Designing a minibinder for a DUF7282 domain-containing protein

How does a helical protein grip a surface made mostly of strands and loops? This site, on a DUF7282 domain-containing protein, mixes a tryptophan and several methionines with acidic side chains, lysines and backbone groups available for hydrogen bonding. A binder has to cover the greasy parts while finding partners for the polar groups it takes away from water.

The target sequence is: MMTKFMASAFVSATLLAGASLAQADMHPQVWADDQSTANGTVSAEKVMANSNGWLVVHRTDDSMKPGPVVGHAPLKKGKNMDVTALLTEDVSSGDQLMLMVHSEEGGMETGVFEYTLGASEDGPIKMDGNLVMTTITAQ

The starting binder, a 93-residue minibinder, is: QKTSAELFREFKKEARKIIKKLRKKLNEEQEEELGTMYNEFNSMSEPTAEEMEEFKENFKKFVKKMSPEQRELMEEMLDLMEEYIDELKEAEQ

Here is the predicted structure of the unmutated complex.
């Protein structure tokens, strides 16, 4: 019940924010397609970031919940093109990955990835209550 | 008869093909607005027909801002959403 209601309220809230933002500053977002991970990497074609931070690669599934971190890559504030993360383990064809924007804010040192699943340091960015991410299926 | 999970997976696959083409026809501001809706969509897990109706109506507002040339792919997306909504309604019966 709550998950479906949250999704509905979320859609409404995002639309209102989206209309506002068409007349305001850039919003963070991640663009990536299904791709081969056979060379041990995964890439986002484009990532828009509001601050320095990280593109973090989580395992995931149809539940759309972020699982263990299996890679990361640095992001600079602004537009980042062809952001590629080295995967820390083999990813098989059919596996799902979630590419998510995390902030560097809250971490102790600039340039050091400090995220532990569930920790607040280098934690995920939310925009209007939504994680900023996309999923891909490894080919 | 397909499950709601299978229907959603198929819809996502087809929608992503159209979105890839759309991004090539949008300016940067339009792509940012699309990205906001795409981020919202990415947060969904097996939406109901009602939730998709609401999303479709919001997408229509974005379509109205487009040039005629840009609208063809947007209308293809709306058609895909309508087909998916119909399939969801049948599955929910």

All structures and outcomes here are computed, not measured. The binder meets the site mainly through its first two helices. Each design modifies the running best, which at first is the starting sequence.

We begin with T36K, in the second helix, where the threonine only grazes the target's H27 and Q29. Given this replacement, the binder is predicted to bind better. The lysine lies against H27 and hydrogen bonds to it, while the binder's K12 picks up the target's M64. A longer side chain with a charged tip plausibly suits this loop. T36K joins the running best.

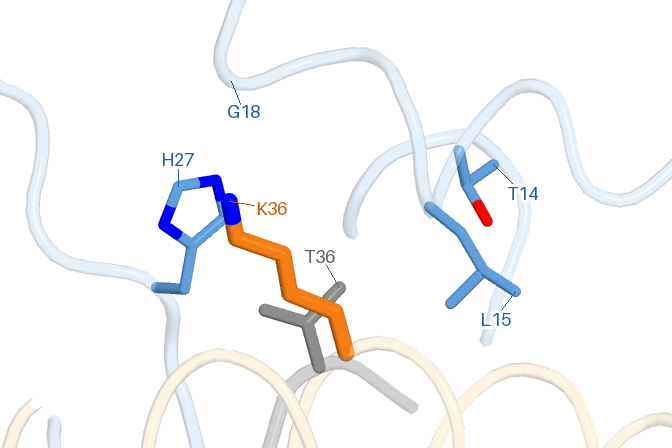
T36K near the target's H27, T14 and L15, with the old side chain gray, the new one orange and target residues blue. Only one of the repeated predictions is pictured each time, with dashes for its possible hydrogen bonds; the description keeps to bonds found in a majority of the models.

Next is K12W+G35I. In the first helix, K12 rests against the target's M64, and in the second, G35 skims the target's Q29 and W31. The variant shows greatly reduced predicted binding, and no reliable complex emerges. Isoleucine may crowd a spot where glycine lets the helix approach closely, but the bulky tryptophan could equally be responsible.

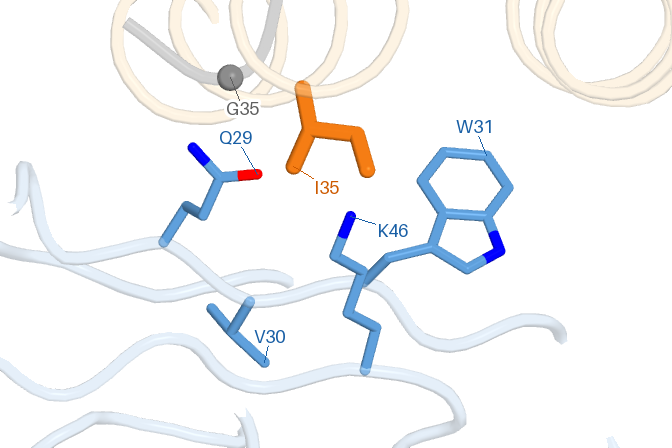
G35I beside the target's Q29, V30, W31 and K46.

N42T alters a second-helix asparagine that touches the target's M64 and M133 and hydrogen bonds to the M133 backbone. Swapped into the running best, it leaves predicted binding about the same. The binder shifts, and the threonine makes hydrogen bonds with the target's T134 and T135 instead. One set of strand contacts seems to substitute for another, and N42 stays.

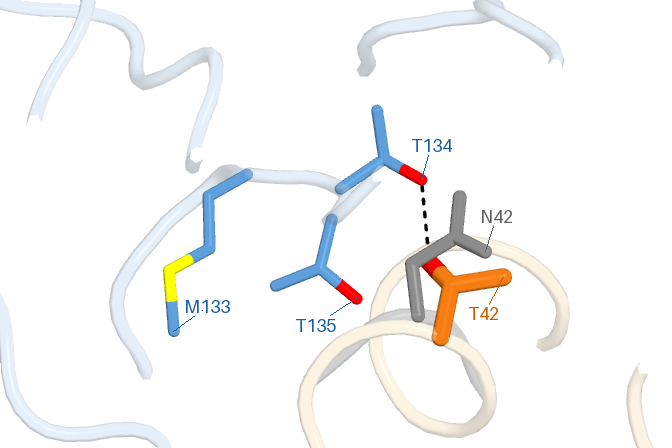
N42T by the target's M133, T134 and T135, with the old binder laid onto the new pose.

E51A removes a third-helix glutamate that hydrogen bonds to the target's S8, outside the main site. When it is modeled, the complex is destabilized. Alanine makes no lasting target contact, the pose shifts, and the binder's K24 loses a salt bridge to the target's D33. The outlying hydrogen bond may help hold this orientation.

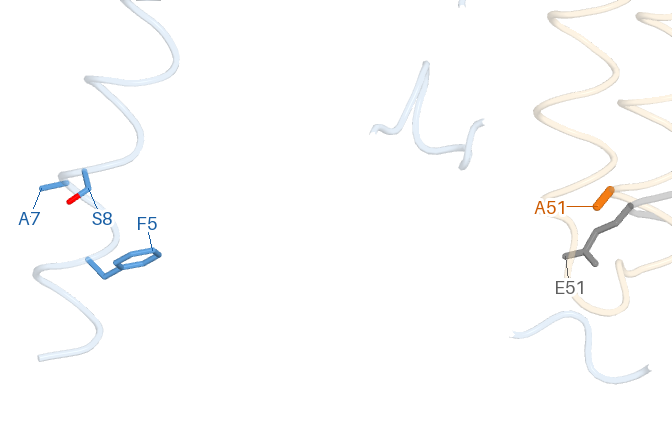
E51A near the target's F5, A7 and S8.

Y38M+E40D changes the second helix. Y38 contacts the target's W31 and T134, hydrogen bonding to the latter, while E40 brushes the target's V11, T14 and N130. The computed verdict is neutral, so neither replacement is kept. Methionine holds on to W31 but gives up T134, and aspartate gains a hydrogen bond to N130. These effects may cancel, or both may be small.

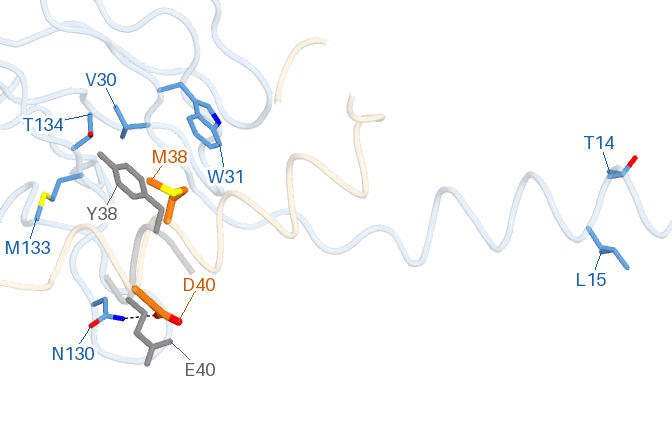
Y38M+E40D among target residues including W31, N130, M133 and T134.

In K20F+E32K, the first-helix lysine being replaced hydrogen bonds to the backbone of the target's A32 and T135. The second-helix glutamate touches the target's H27 and bonds through its own backbone to Q29. With this pair, the binder will likely bind far worse. F20 lies against the target's W31, A32 and D33, and K32 forms a salt bridge with the target's D25. Phenylalanine cannot supply lysine's hydrogen bonds, a possible cost, though its effect cannot be separated from that of E32K.

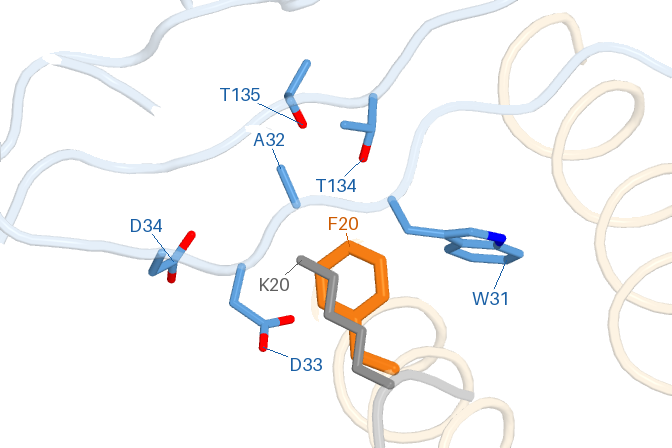
K20F beside the target's W31, A32, D33 and T135.

K20E changes that same lysine alone, putting an acid where it bonds to the target's A32 and T135. This variant shows reduced binding in the prediction. The glutamate still manages a hydrogen bond to the A32 backbone, but it sits close to the target's negatively charged D33 and E45. Repulsion is a likely cause, and both designs at position 20 are consistent with a preference for positive charge.

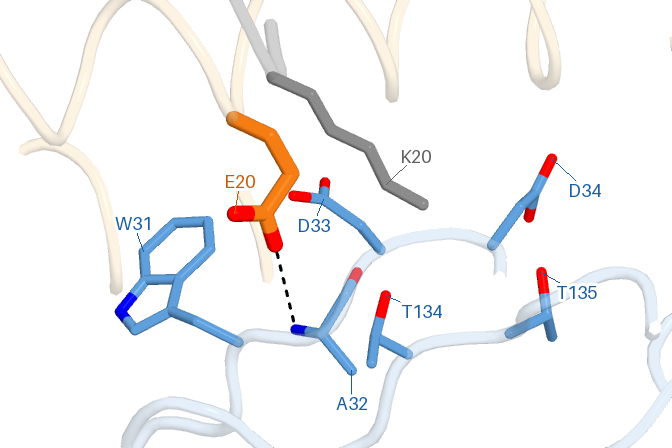
K20E beside the target's W31, A32, D33 and D34.

E31Q+E51W replaces a second-helix glutamate that leans on the target's W31 and pairs with its K46, along with the glutamate bonded to the target's S8. Introduced into the running best, the pair sharply impairs predicted binding. Q31 has only glancing contact with the target's Q29 and K46, and W51 finds no stable partner. Losing the salt bridge could matter, but removing E51 is already unfavorable by itself, so the share due to E31Q is unknown.

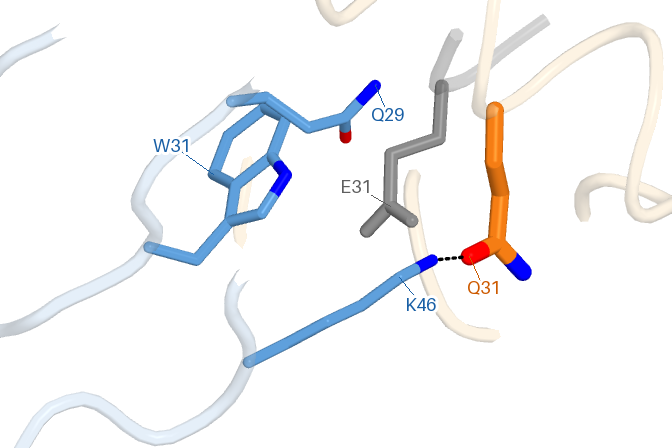
E31Q next to the target's Q29, W31 and K46.

E28P+N58Q follows. E28, early in the second helix, forms a salt bridge with the target's K79, and N58, in the third, just reaches the target's L15. The modeled complex is strongly destabilized. The binder adopts a different pose, with P28 making no consistent contact and Q58 grazing the target's A7. Proline removes the charge and constrains the backbone, making it a plausible but untested explanation.

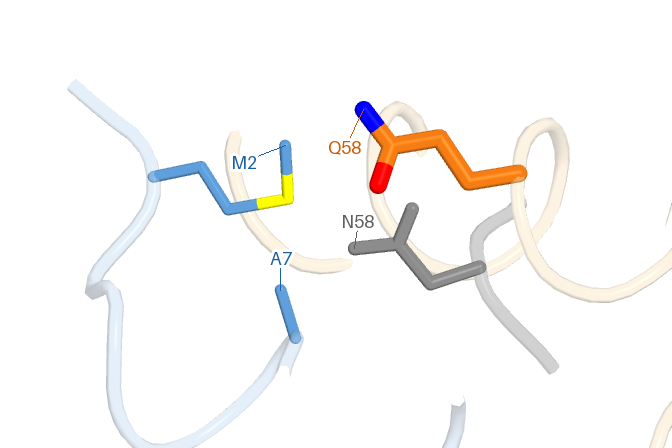
N58Q near the target's M2 and A7, with the old binder laid onto the new pose.

E32Y returns to the glutamate that contacts the target's H27 and Q29. The predicted verdict is neither gain nor loss. Tyrosine spreads across both residues and keeps the backbone hydrogen bond, but the pose shifts and the binder's R9 and K12 lose the target's D62 and M64. The added contact may be offset by those losses, and the replacement is not kept.

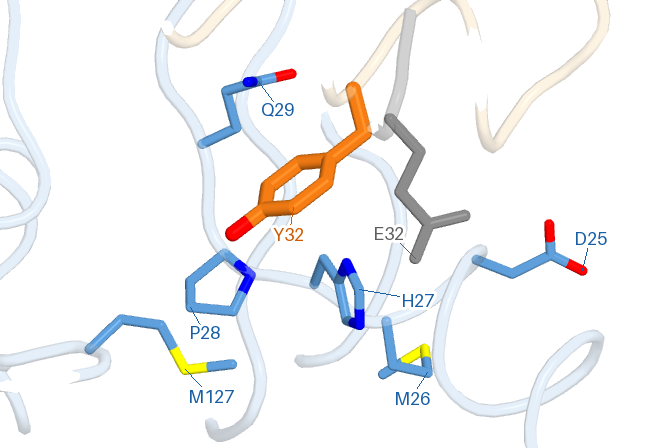
E32Y among target residues including D25, H27, P28 and Q29.

K36L replaces the lysine that rests on the target's H27 and hydrogen bonds to it. With leucine here, the binder is expected to bind worse. The side chain still touches H27, but the hydrogen bond is gone, as are the binder's R9 contact with the target's D62 and its K12 contact with M64. Hydrophobic contact alone apparently cannot match lysine's combination of reach and charge.

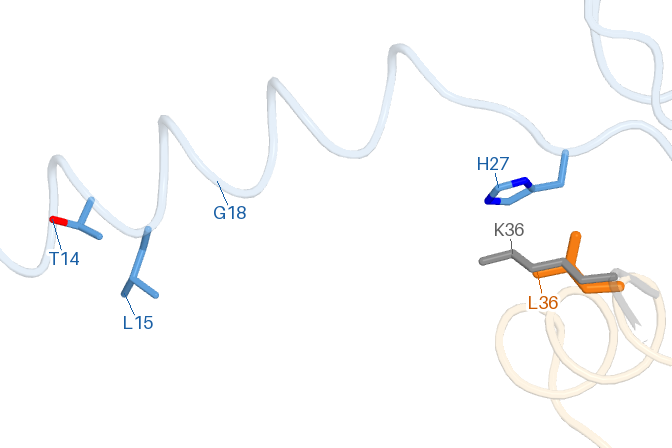
K36L near the target's H27, T14, L15 and G18.

R23I changes a first-helix arginine that lies along the target's W31 and forms a salt bridge with its E45. The variant's predicted binding is greatly reduced, with no dependable docking position to inspect. Arginine can cover an aromatic ring and pair with an acid at once, and the short, uncharged isoleucine probably cannot fill that double role.

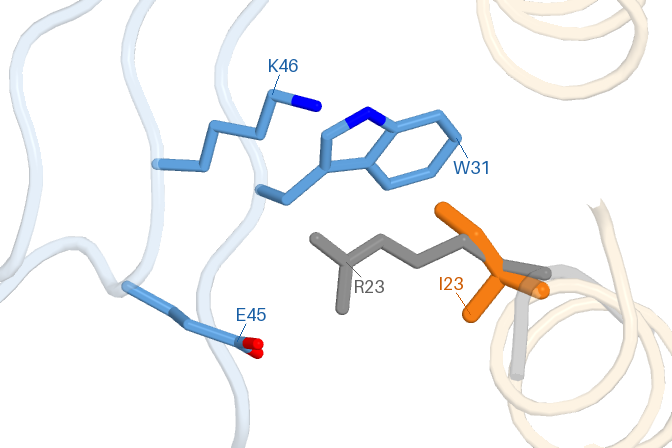
R23I by the target's W31, E45 and K46, with the variant laid onto the earlier design's pose.

N42W revisits the asparagine that touches the target's M64 and bonds to the backbone of M133. Placed in the running best, it hardly alters predicted binding and is not kept. The tryptophan settles against the target's T134 as the binder shifts. With threonine also tolerated, position 42 seems able to accommodate quite different sizes.

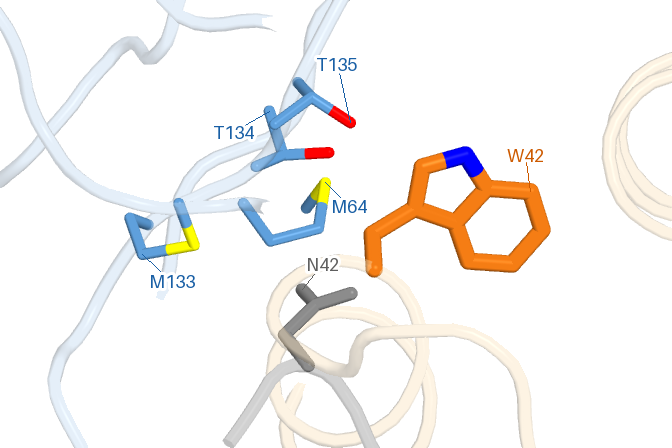
N42W beside the target's M64, M133, T134 and T135.

R16K+E32N involves both main helices. In the running best, R16 makes only faint contact with the target's T135, while E32 meets the target's H27 and Q29. When this pair is modeled, the complex is stabilized. K16 forms a salt bridge with the target's D34 and hydrogen bonds to the T135 backbone. N32 hydrogen bonds to Q29 and to the backbone of D25 and H27, and also touches the target's M26. Asparagine's amide can both donate and accept hydrogen bonds, which may suit this loop, but neither replacement is tested alone. Both join the running best.

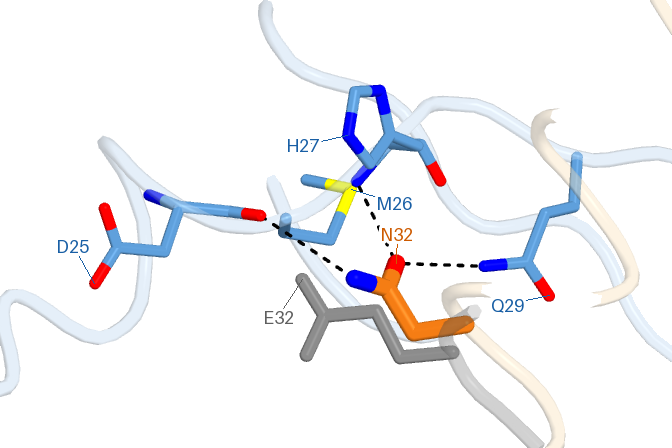
E32N among the target's D25, M26, H27 and Q29, with the old binder laid onto the new pose.

K36N+Y38F starts from a structure in which K36 rests against the target's H27, and Y38 contacts the target's W31 and hydrogen bonds to T134. The computed verdict is a large loss. N36 hydrogen bonds to H27, but F38 has no persistent target contact, and the binder's N32 loses part of its hold on the loop. A hydrogen bond at position 36 thus seems insufficient. Nor can the missing tyrosine hydroxyl simply be blamed, since the earlier design with methionine lacks it too.

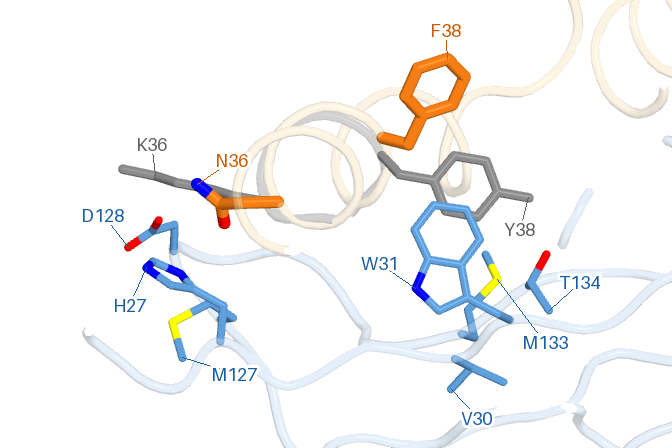
K36N+Y38F among target residues including H27, W31, M133 and T134.

A91L changes a fourth-helix alanine that has no regular contact with the target. Given leucine, the binder will likely bind no differently. The new side chain also stays out of the interface, which probably explains the result, and it is not carried forward.

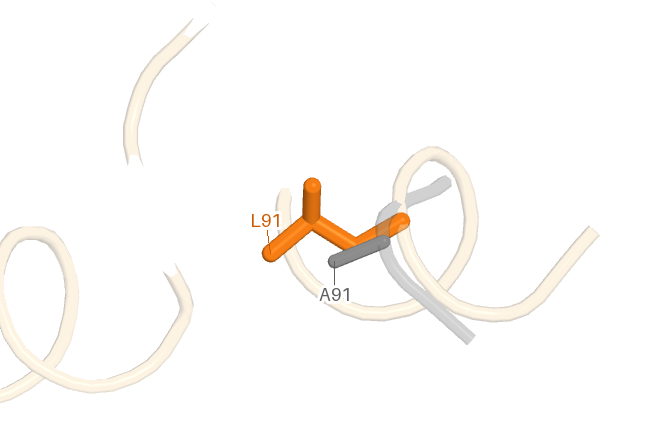
A91L, with no target residue close enough to be drawn.

The best design overall is the start with R16K+E32N+T36K. It is predicted to bind far better than the starting binder, and its interface is modeled with confidence.

Its sequence is: QKTSAELFREFKKEAKKIIKKLRKKLNEEQENELGKMYNEFNSMSEPTAEEMEEFKENFKKFVKKMSPEQRELMEEMLDLMEEYIDELKEAEQ

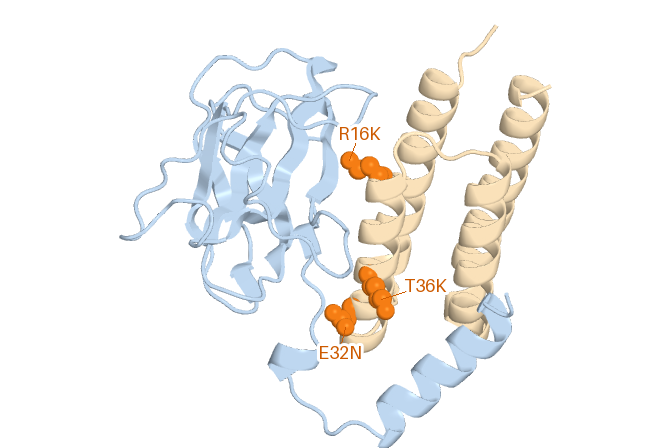
The whole final complex, with the target pale blue, the binder pale orange and the side chains that differ from the start as orange spheres.

The predictions favor a binder that surrounds the target's W31 and matches the charges around it. The binder's I19, R23, E31, L34 and Y38 cover that ring, with R23 the best supported because replacing it alone is so costly. The first helix offers long, positive side chains: R9, K16, K20 and R23 pair with the target's D62, D34, D33 and E45, respectively. The second offers acids, E28 and E31, to the target's K79 and K46, although both are tested only in combination.

At the target's loop around H27, the predictions favor lysine at binder position 36 and, as part of a pair with K16, a small amide at 32. Position 42 accepts varied side chains, and enlarging the distant position 91 adds nothing. The replacements to avoid are an acid at 20, isoleucine at 23, leucine at 36 and alanine at 51, even though E51 is not among the final design's main contacts. Bulk at 12 or 35 and proline at 28 also deserve caution, with the weaker evidence of paired changes.